Designing a minibinder for phosphoglycerate mutase

The target is phosphoglycerate mutase from Bacillaceae.

Target sequence: MELYFFRHAQGQHVLRPPQSLQMLDPSLTEIGEAQADWLQKTFPVSTDDLFIISPLRRTIQTALIWTNDVHCQKIVHPFIGPRMFPLLSAESAYGCDQILKIETIKKEFPQLEMANIEEIHWQTGINTIPQDTFVDLAKQFITWCKSLNKDRIFIVSHDGTITAYRQYLGEAVTRDHFLGDIGWHRVTT

Starting binder sequence: MSEEERFERLYRVAKEYLENPDDEEIYRELKEAWRELRSRELIKKFEKIVREEMTPKILRLLYIE

The predicted pose of the binder on its target:
């Protein structure tokens, strides 16, 4: 099985750093929308493909623009939400990494399926949880992906999260592992 | 410029950031100095200094692309 980890397209939170990083619920920029359109043309997908999407507007917008010409299954899952890397205290969290409430996602994006995961995970996310807890959730997420019997799965997530999963999967991570906008990494499991 | 000179620049800019944490130009200079330093030993040394002598929030900024 192939897991394709994609970082979302450019979000508004990066336009005036560091202050813009405190923006809540940032959307894609016009450049970010163009980047997602580019994915549609350069990385085509089919109706048999599965998307697993971080519970944020920028990751959802990236997936929806990318797949707007294809009816494929799309599941929102909190275990691929923003993950602080390196892990620091909660005071170091940025406003842009606060996940959307499940009710907001259901209302604004009714075409998306919500993963069958306990409500506490939809409230807390994975951004600031302890490393041991993250490892347990990452194991559950990867095990769940394997149970779906797909040849390939597309995961639309974040640079810190993707780096954290690569570390969990056994890579010795460096700063060069952090992906740019719409950057991606493939894992064979 | 030597890797030691790049390290010294990175240290200096990080100290300026601590005094002006909302300044966009200092933020961008910090990111530039970080990317220019290539020595893995000096990178790890800098990360340790940030944790022990400054604020670990700088590490968060350095890893955002």
């Amino acid at each position: 099985m192939e897991l394709y980890f994609f970082r979302h397209a450019q979000g508004q939170h990066v336009l005036r750093p560091p202050q813009s990083l405190q923006m809540l619920d940032p959307s894609l920029t016009e450049i970010g929308e163009a980047q997602a359109d580019w994915l549609q043309k350069t990385f085509p997908v089919s109706t048999d493909d599965l998307f697993i999407i971080s519970p944020l507007r920028r990751t959802i917008q990236t997936a929806l623009i990318w797949t707007n010409d294809v009816h494929c299954q799309k599941i929102v899952h909190p275990f691929i939400g923003p993950r602080m890397f390196p892990l620091l205290s909660a005071e170091s969290a940025y406003g842009c990494d606060q996940i959307l409430k499940i009710e907001t996602i259901k209302k604004e994006f009714p075409q998306l399926e919500m993963a069958n995961i306990e409500e506490i995970h939809w409230q807390t996310g994975i951004n600031t949880i302890p490393q041991d807890t993250f490892v347990d959730l990452a194991k559950q997420f990867i095990t769940w992906c394997k149970s779906l019997n797909k040849d390939r799965i597309f995961i639309v997530s974040h640079d810190g999260t993707i780096t954290a999963y690569r570390q969990y999967l056994g890579e010795a991570v460096t700063r060069d592992h952090f992906l740019g906008d719409i950057g991606w990494h493939r894992v064979t499991t | 410029m030597s890797e030691e000179e790049r390290f010294e620049r990175l240290y200096r800019v990080a100290k300026e950031y601590l005094e002006n944490p909302d300044d966009e130009e200092i933020y961008r200079e910090l990111k530039e100095a970080w990317r220019e330093l290539r020595s893995r030993e000096l990178i790890k040394k800098f990360e340790k200094i940030v944790r022990e002598e400054m604020t670990p929030k700088i590490l968060r900024l350095l890893y955002i692309e």

All structures and binding outcomes here are computed predictions, not measurements.

Trial 1. Problem: In the binder's fourth helix, P56 rests against target L88, and Y63 against target P86, R175 and F178. What do P56L and Y63F do together? Solution: Predicted binding is reduced, and no reliable complex emerges. The tyrosine's hydroxyl or the proline's compact ring may matter. The starting binder remains the working design.

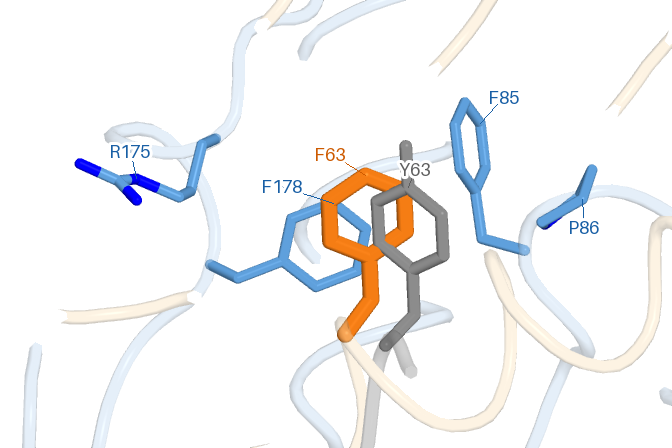
Y63F near target P86, R175 and F178, with the old side chain gray, the new one orange and target residues blue. Here and below, any dashes link polar atoms that lie close in one sampled model; a bond that most other predictions lack is treated as absent in the text.

Trial 2. Problem: Binder K57 contacts target S92, while the terminal E65 grazes target R7, D159 and L179. How do K57R and E65D fare? Solution: Predicted binding is essentially unchanged, so neither is kept. R57 hydrogen-bonds to the target's E91 backbone, and D65 gains a salt bridge to R7 and backbone hydrogen bonds with R7 and D159. Losing the binder's P56 contact with L88 may offset these gains.

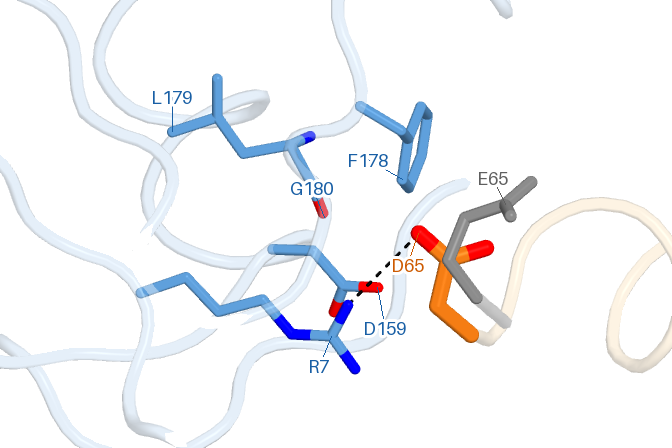
E65D near target R7, D159 and L179.

Trial 3. Problem: Binder P56 meets target L88, and binder R60 lies against target M84 and Y94 while forming a salt bridge with D97. What follows from P56W with R60Q? Solution: Predicted binding is greatly reduced, with no dependable pose. Glutamine lacks arginine's reach and charge, and tryptophan may crowd L88.

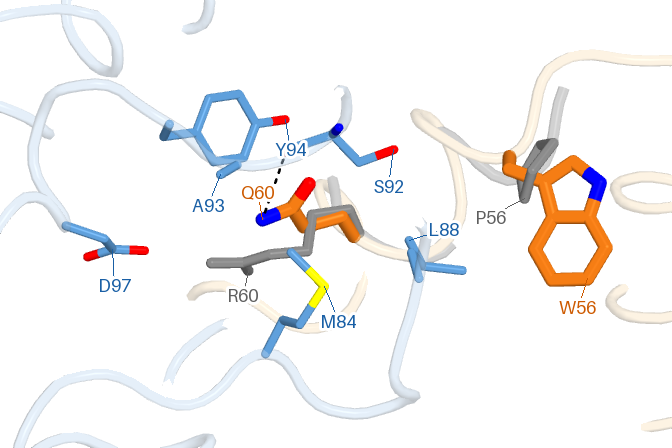
R60Q and P56W near target M84, L88, Y94 and D97.

Trial 4. Problem: Y27, in the binder's second helix, covers target P17 and P18, and binder K57 touches target S92. What about Y27W and K57N? Solution: The pair is predicted to weaken binding and leaves the placement uncertain. Aromatic rings suit proline surfaces, but tryptophan may fit these poorly, or asparagine may be too short.

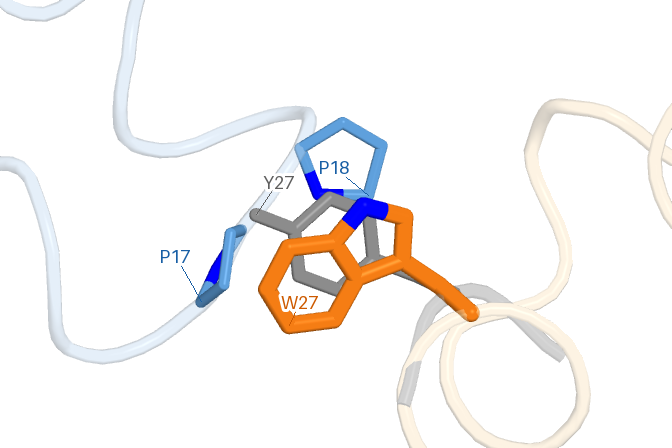
Y27W beside target P17 and P18.

Trial 5. Problem: Binder E24 forms a salt bridge with target R16, and I43, in the binder's third helix, leans on target R175. What do E24K and I43Q do? Solution: Predicted binding is sharply reduced, and the complex cannot be modelled reliably. Lysine probably repels R16, while glutamine gives up a nonpolar contact.

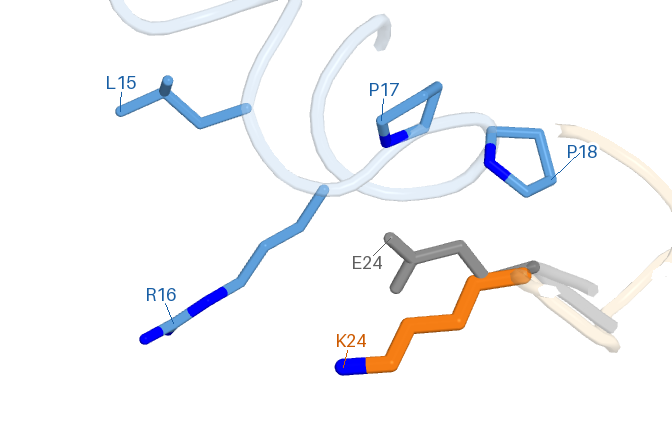
E24K near target R16 and P17.

Trial 6. Problem: Binder loop residue D22 touches target Q19, and binder Y63 meets target P86, R175 and F178. How do D22N and Y63R fare? Solution: They are predicted to weaken binding, with no trustworthy pose. Trading a ring for a positive charge near R175 is a plausible cause, though D22N may contribute.

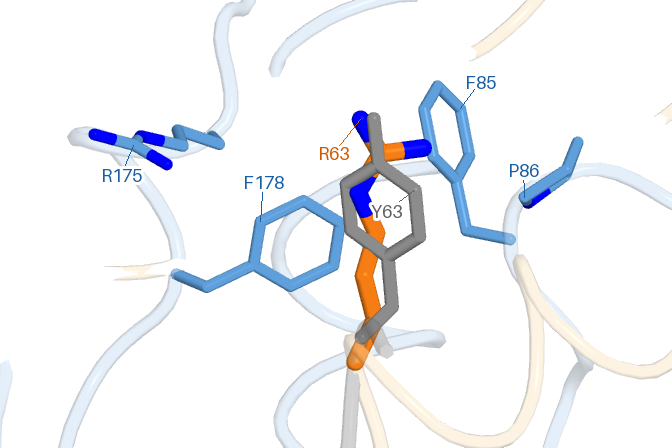
Y63R near target P86, R175 and F178.

Trial 7. Problem: Binder Y27 lies over target P17 and P18, and binder I43 against target R175. What happens with the slightly smaller Y27F and I43V? Solution: Predicted binding is reduced. Both residues keep their partners. Elsewhere, binder K57 and L61 gain contact with target Y94, while binder R28 loses P17. These shifts do not clearly explain the result.

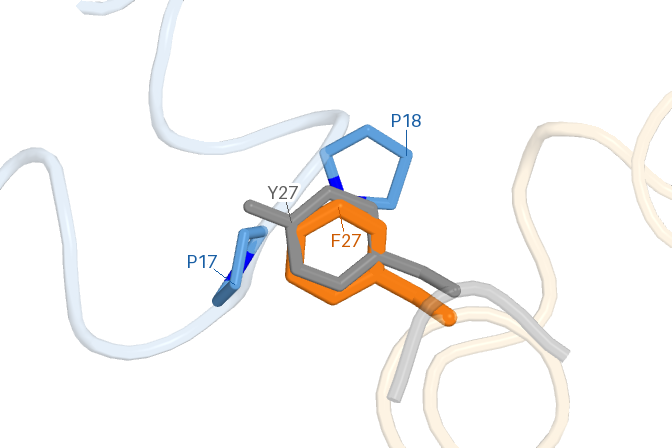
Y27F beside target P17 and P18.

Trial 8. Problem: W34, in the binder's second helix, rests on target R175 and shares a backbone hydrogen bond with it. Binder L61 only brushes target P18, L21 and Y94. What do W34Q and L61R do? Solution: They are predicted to weaken binding greatly, leaving no reliable pose. Losing a broad ring against arginine may be costly, as may a charge near nonpolar residues.

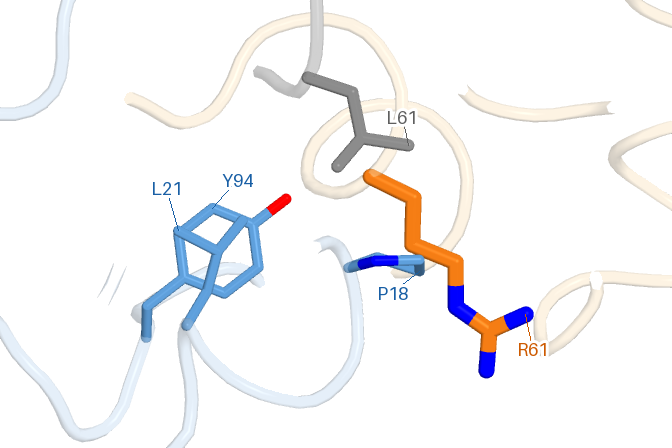
L61R near target P18, L21 and Y94, with the variant laid onto the earlier design's pose.

Trial 9. Problem: Binder R28 contacts target P17, and binder Y63 contacts target P86, R175 and F178. What follows from R28M and Y63L? Solution: Predicted binding is reduced, and the binder's position is uncertain. Leucine may not match tyrosine's flat surface, although methionine's part cannot be separated out.

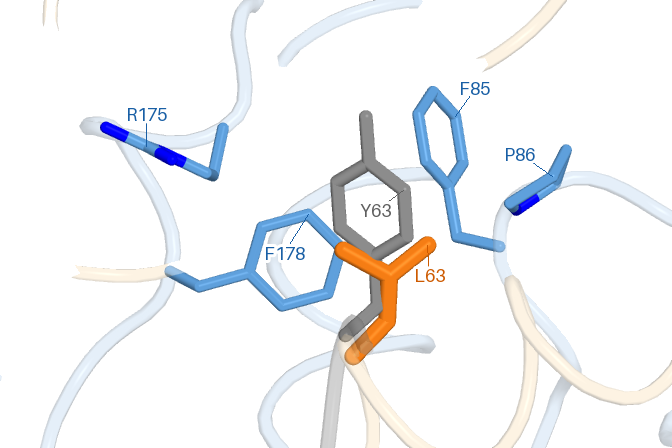
Y63L near target P86, R175 and F178.

Trial 10. Problem: Binder loop residue L37 has a backbone hydrogen bond with target R175, and binder R60 engages target M84, Y94 and D97. What about L37Y with R60Y? Solution: Predicted binding is much reduced, without a credible pose. Tyrosine cannot supply the salt bridge to D97, and a ring at 37 might disturb the loop.

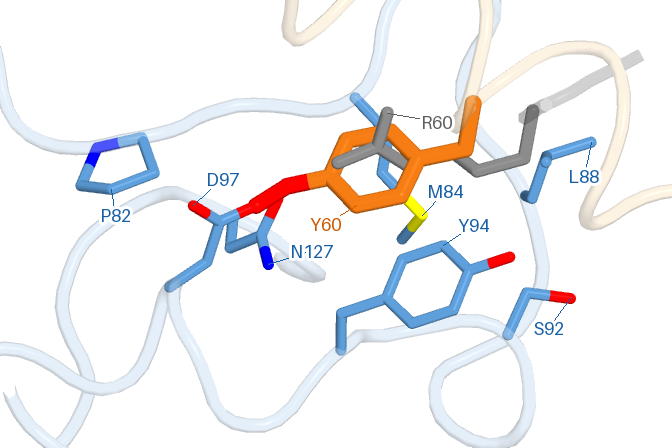
R60Y near target M84, Y94 and D97.

Trial 11. Problem: Binder R35 has a backbone hydrogen bond with target R175, which binder Y63 also touches, along with P86 and F178. How do R35Y and Y63I fare? Solution: The pair is predicted to weaken binding severely, and no dependable complex appears. Branched isoleucine may be a poor substitute for the ring, while the role of R35Y is unclear.

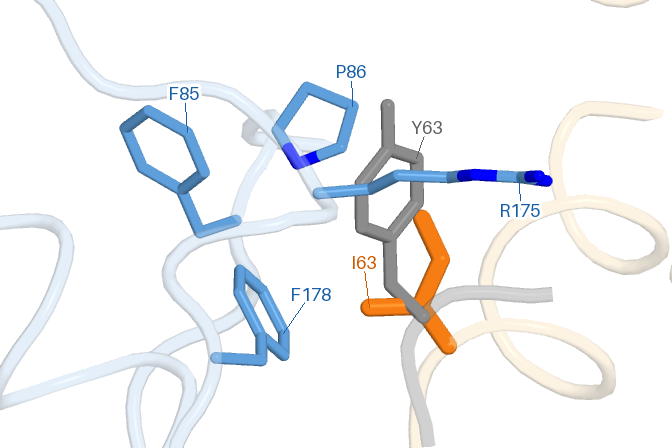
Y63I near target P86, R175 and F178.

Trial 12. Problem: Binder E24 pairs with target R16, and binder W34 lies against target R175. What do E24D and W34L do? Solution: Predicted binding is greatly reduced, with the pose unresolved. Aspartate keeps the charge but may fall short of R16, and leucine offers R175 no aromatic face.

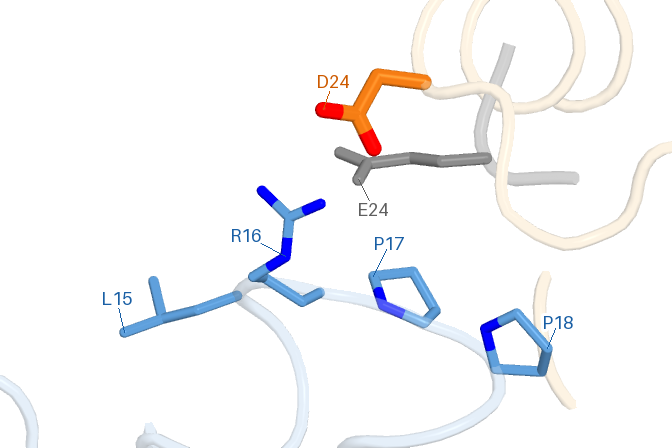
E24D near target R16 and P17.

Trial 13. Problem: Binder loop residue R38 sits near the similarly charged target R175, and binder E65 grazes target R7, D159 and L179. What follows from R38E and E65G? Solution: Predicted binding is improved, and this becomes the working design. E38 hardly contacts R175, and G65 makes a backbone hydrogen bond with D159. Binder R60 gains target L88, while binder Y63 loses R175 and I64 loses L21. Relief of repulsion near R175 or the acidic D159 may explain the gain.

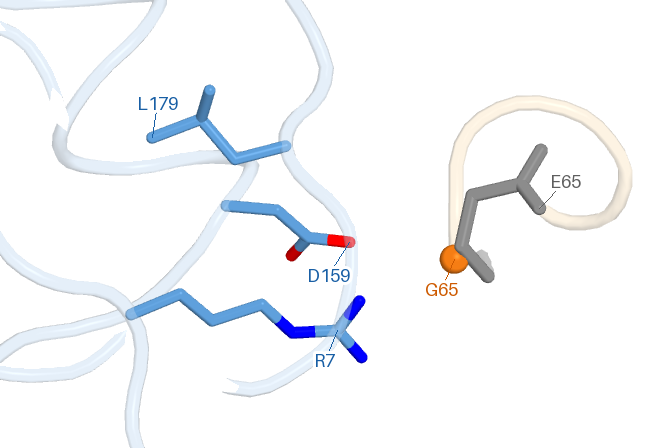
E65G near target R7, D159 and L179.

Trial 14. Problem: Binder E38 skims target R175. Binder R60 now contacts target M84, L88 and Y94, hydrogen-bonds to the S92 backbone and pairs with D97. What about E38P and R60N? Solution: They are predicted to weaken binding greatly, with no reliable placement. Asparagine is probably too short to span these partners, and proline may strain the loop.

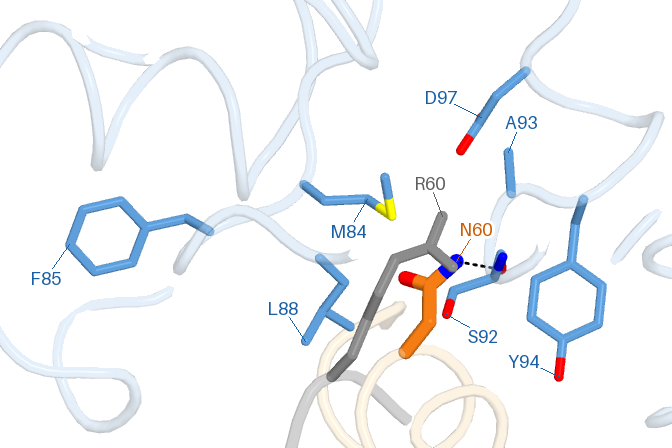
R60N near target M84, L88, S92, Y94 and D97.

Trial 15. Problem: Binder E24 touches target P17 and pairs with R16, while binder Y63 now rests on target F85, P86 and F178. How do E24L and Y63M fare? Solution: Predicted binding is sharply reduced, and the pose is uncertain. Leucine cannot form the salt bridge, and flexible methionine may suit this ring-rich patch less well.

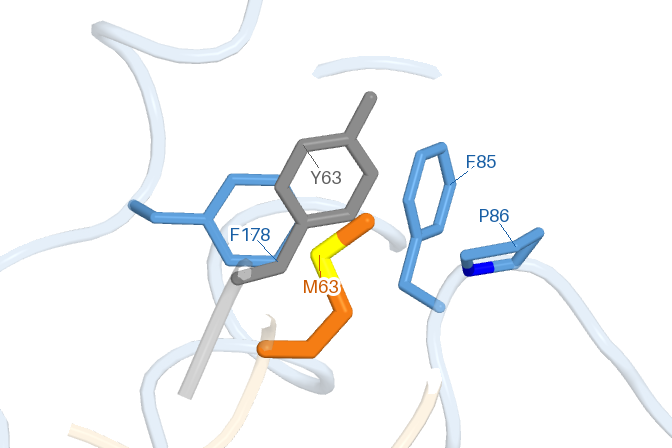
Y63M near target F85, P86 and F178.

Trial 16. Problem: L59, in the binder's fourth helix, contacts target P86, and binder G65 has a backbone hydrogen bond with target D159. What do L59F and G65S do? Solution: Predicted binding is reduced. F59 keeps P86, the backbone bond at 65 switches to target R7, and binder Y63 regains R175. The added bulk may shift the binder's tail unfavorably, but the contacts leave the cause open.

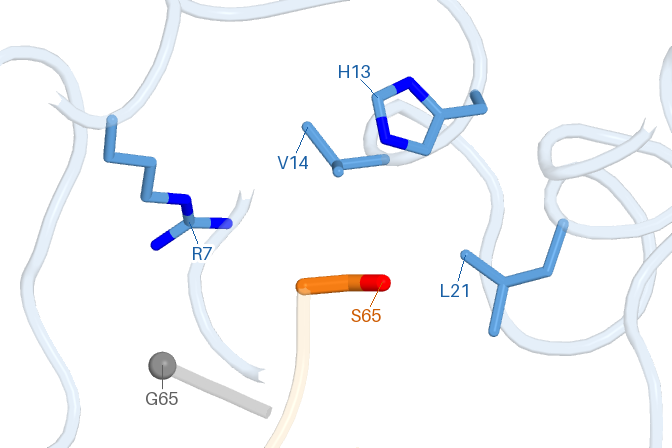
G65S near target R7, H13, V14 and L21, with the old binder laid onto the new pose.

Trial 17. Problem: Binder loop residue D23 brushes target P18, and binder R28 contacts target P17 and hydrogen-bonds to the L15 backbone. What follows from D23S and R28W? Solution: The pair is predicted to strengthen binding and joins the working design. S23 stays marginal, W28 rests on P17 without the L15 bond, and binder G65 adds a backbone hydrogen bond with target R7. A broad ring against proline may help, though neither replacement is tested alone.

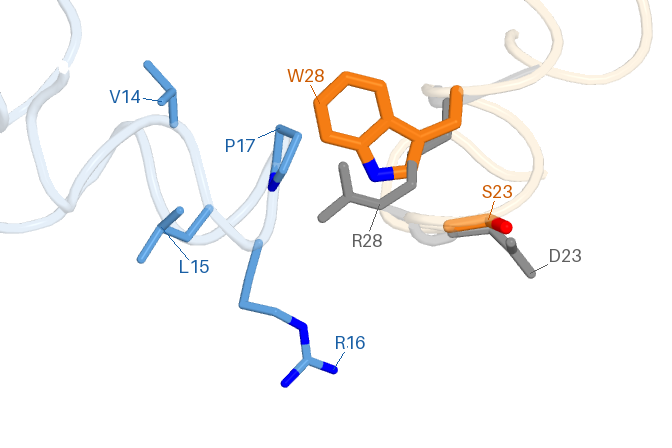
R28W and D23S near target L15, R16 and P17.

Trial 18. Problem: Binder loop residue S39 has no lasting target contact, and binder K57 lightly touches target L88 and S92. What about S39D and K57G? Solution: Predicted binding is reduced, so the working design stands. D39 makes no stable contact, G57 only grazes L88, and binder G65 loses its bond with target R7. Glycine may loosen the fourth helix and the tail beyond it.

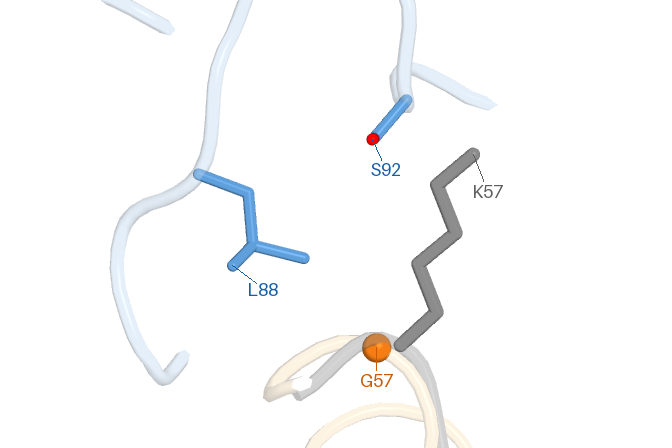
K57G near target L88 and S92.

The best design comes from trial 17 and carries D23S, R28W, R38E and E65G. Its predicted binding is greatly improved over the start, and its interface is modelled with confidence.

Final binder sequence: MSEEERFERLYRVAKEYLENPDSEEIYWELKEAWRELESRELIKKFEKIVREEMTPKILRLLYIG

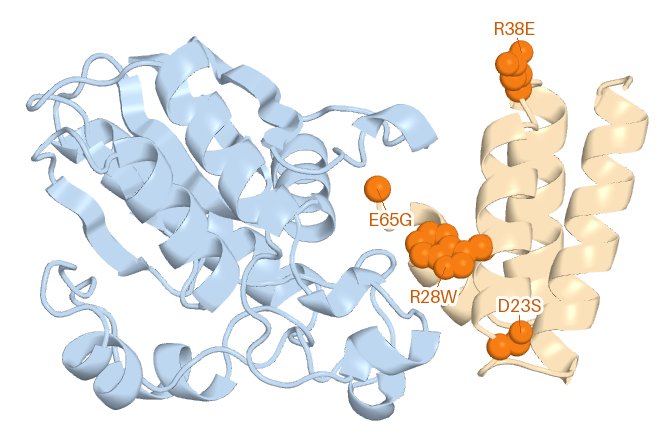
The final complex, with the target pale blue, the binder pale orange and side chains that differ from the start as orange spheres.

What does this target want from a binder? Because replacements come in pairs, preferences at single positions are inferences. At the target's R16–P18 loop, the predictions favor a full-length glutamate at binder position 24, with tyrosine at 27 and tryptophan at 28 against the prolines. Around target R175, they favor binder W34, I43 and a backbone hydrogen bond from L37, while binder R40 pairs with target D176.

Along the fourth helix, they favor compact P56 against target L88, L59 against P86, and tyrosine at 63 against F85, P86 and F178. Position 60 appears to need arginine, which reaches target M84, L88, Y94 and the S92 backbone, although its earlier salt bridge with D97 is not seen in the final model. A terminal glycine allows backbone hydrogen bonds with target R7 and D159.

The predictions argue against positive charge facing target R16 or at binder position 38, and against glycine at 57. Above all, they favor leaving binder E24, W34, R60 and Y63 in place, since every variant that replaces one of them has weaker predicted binding.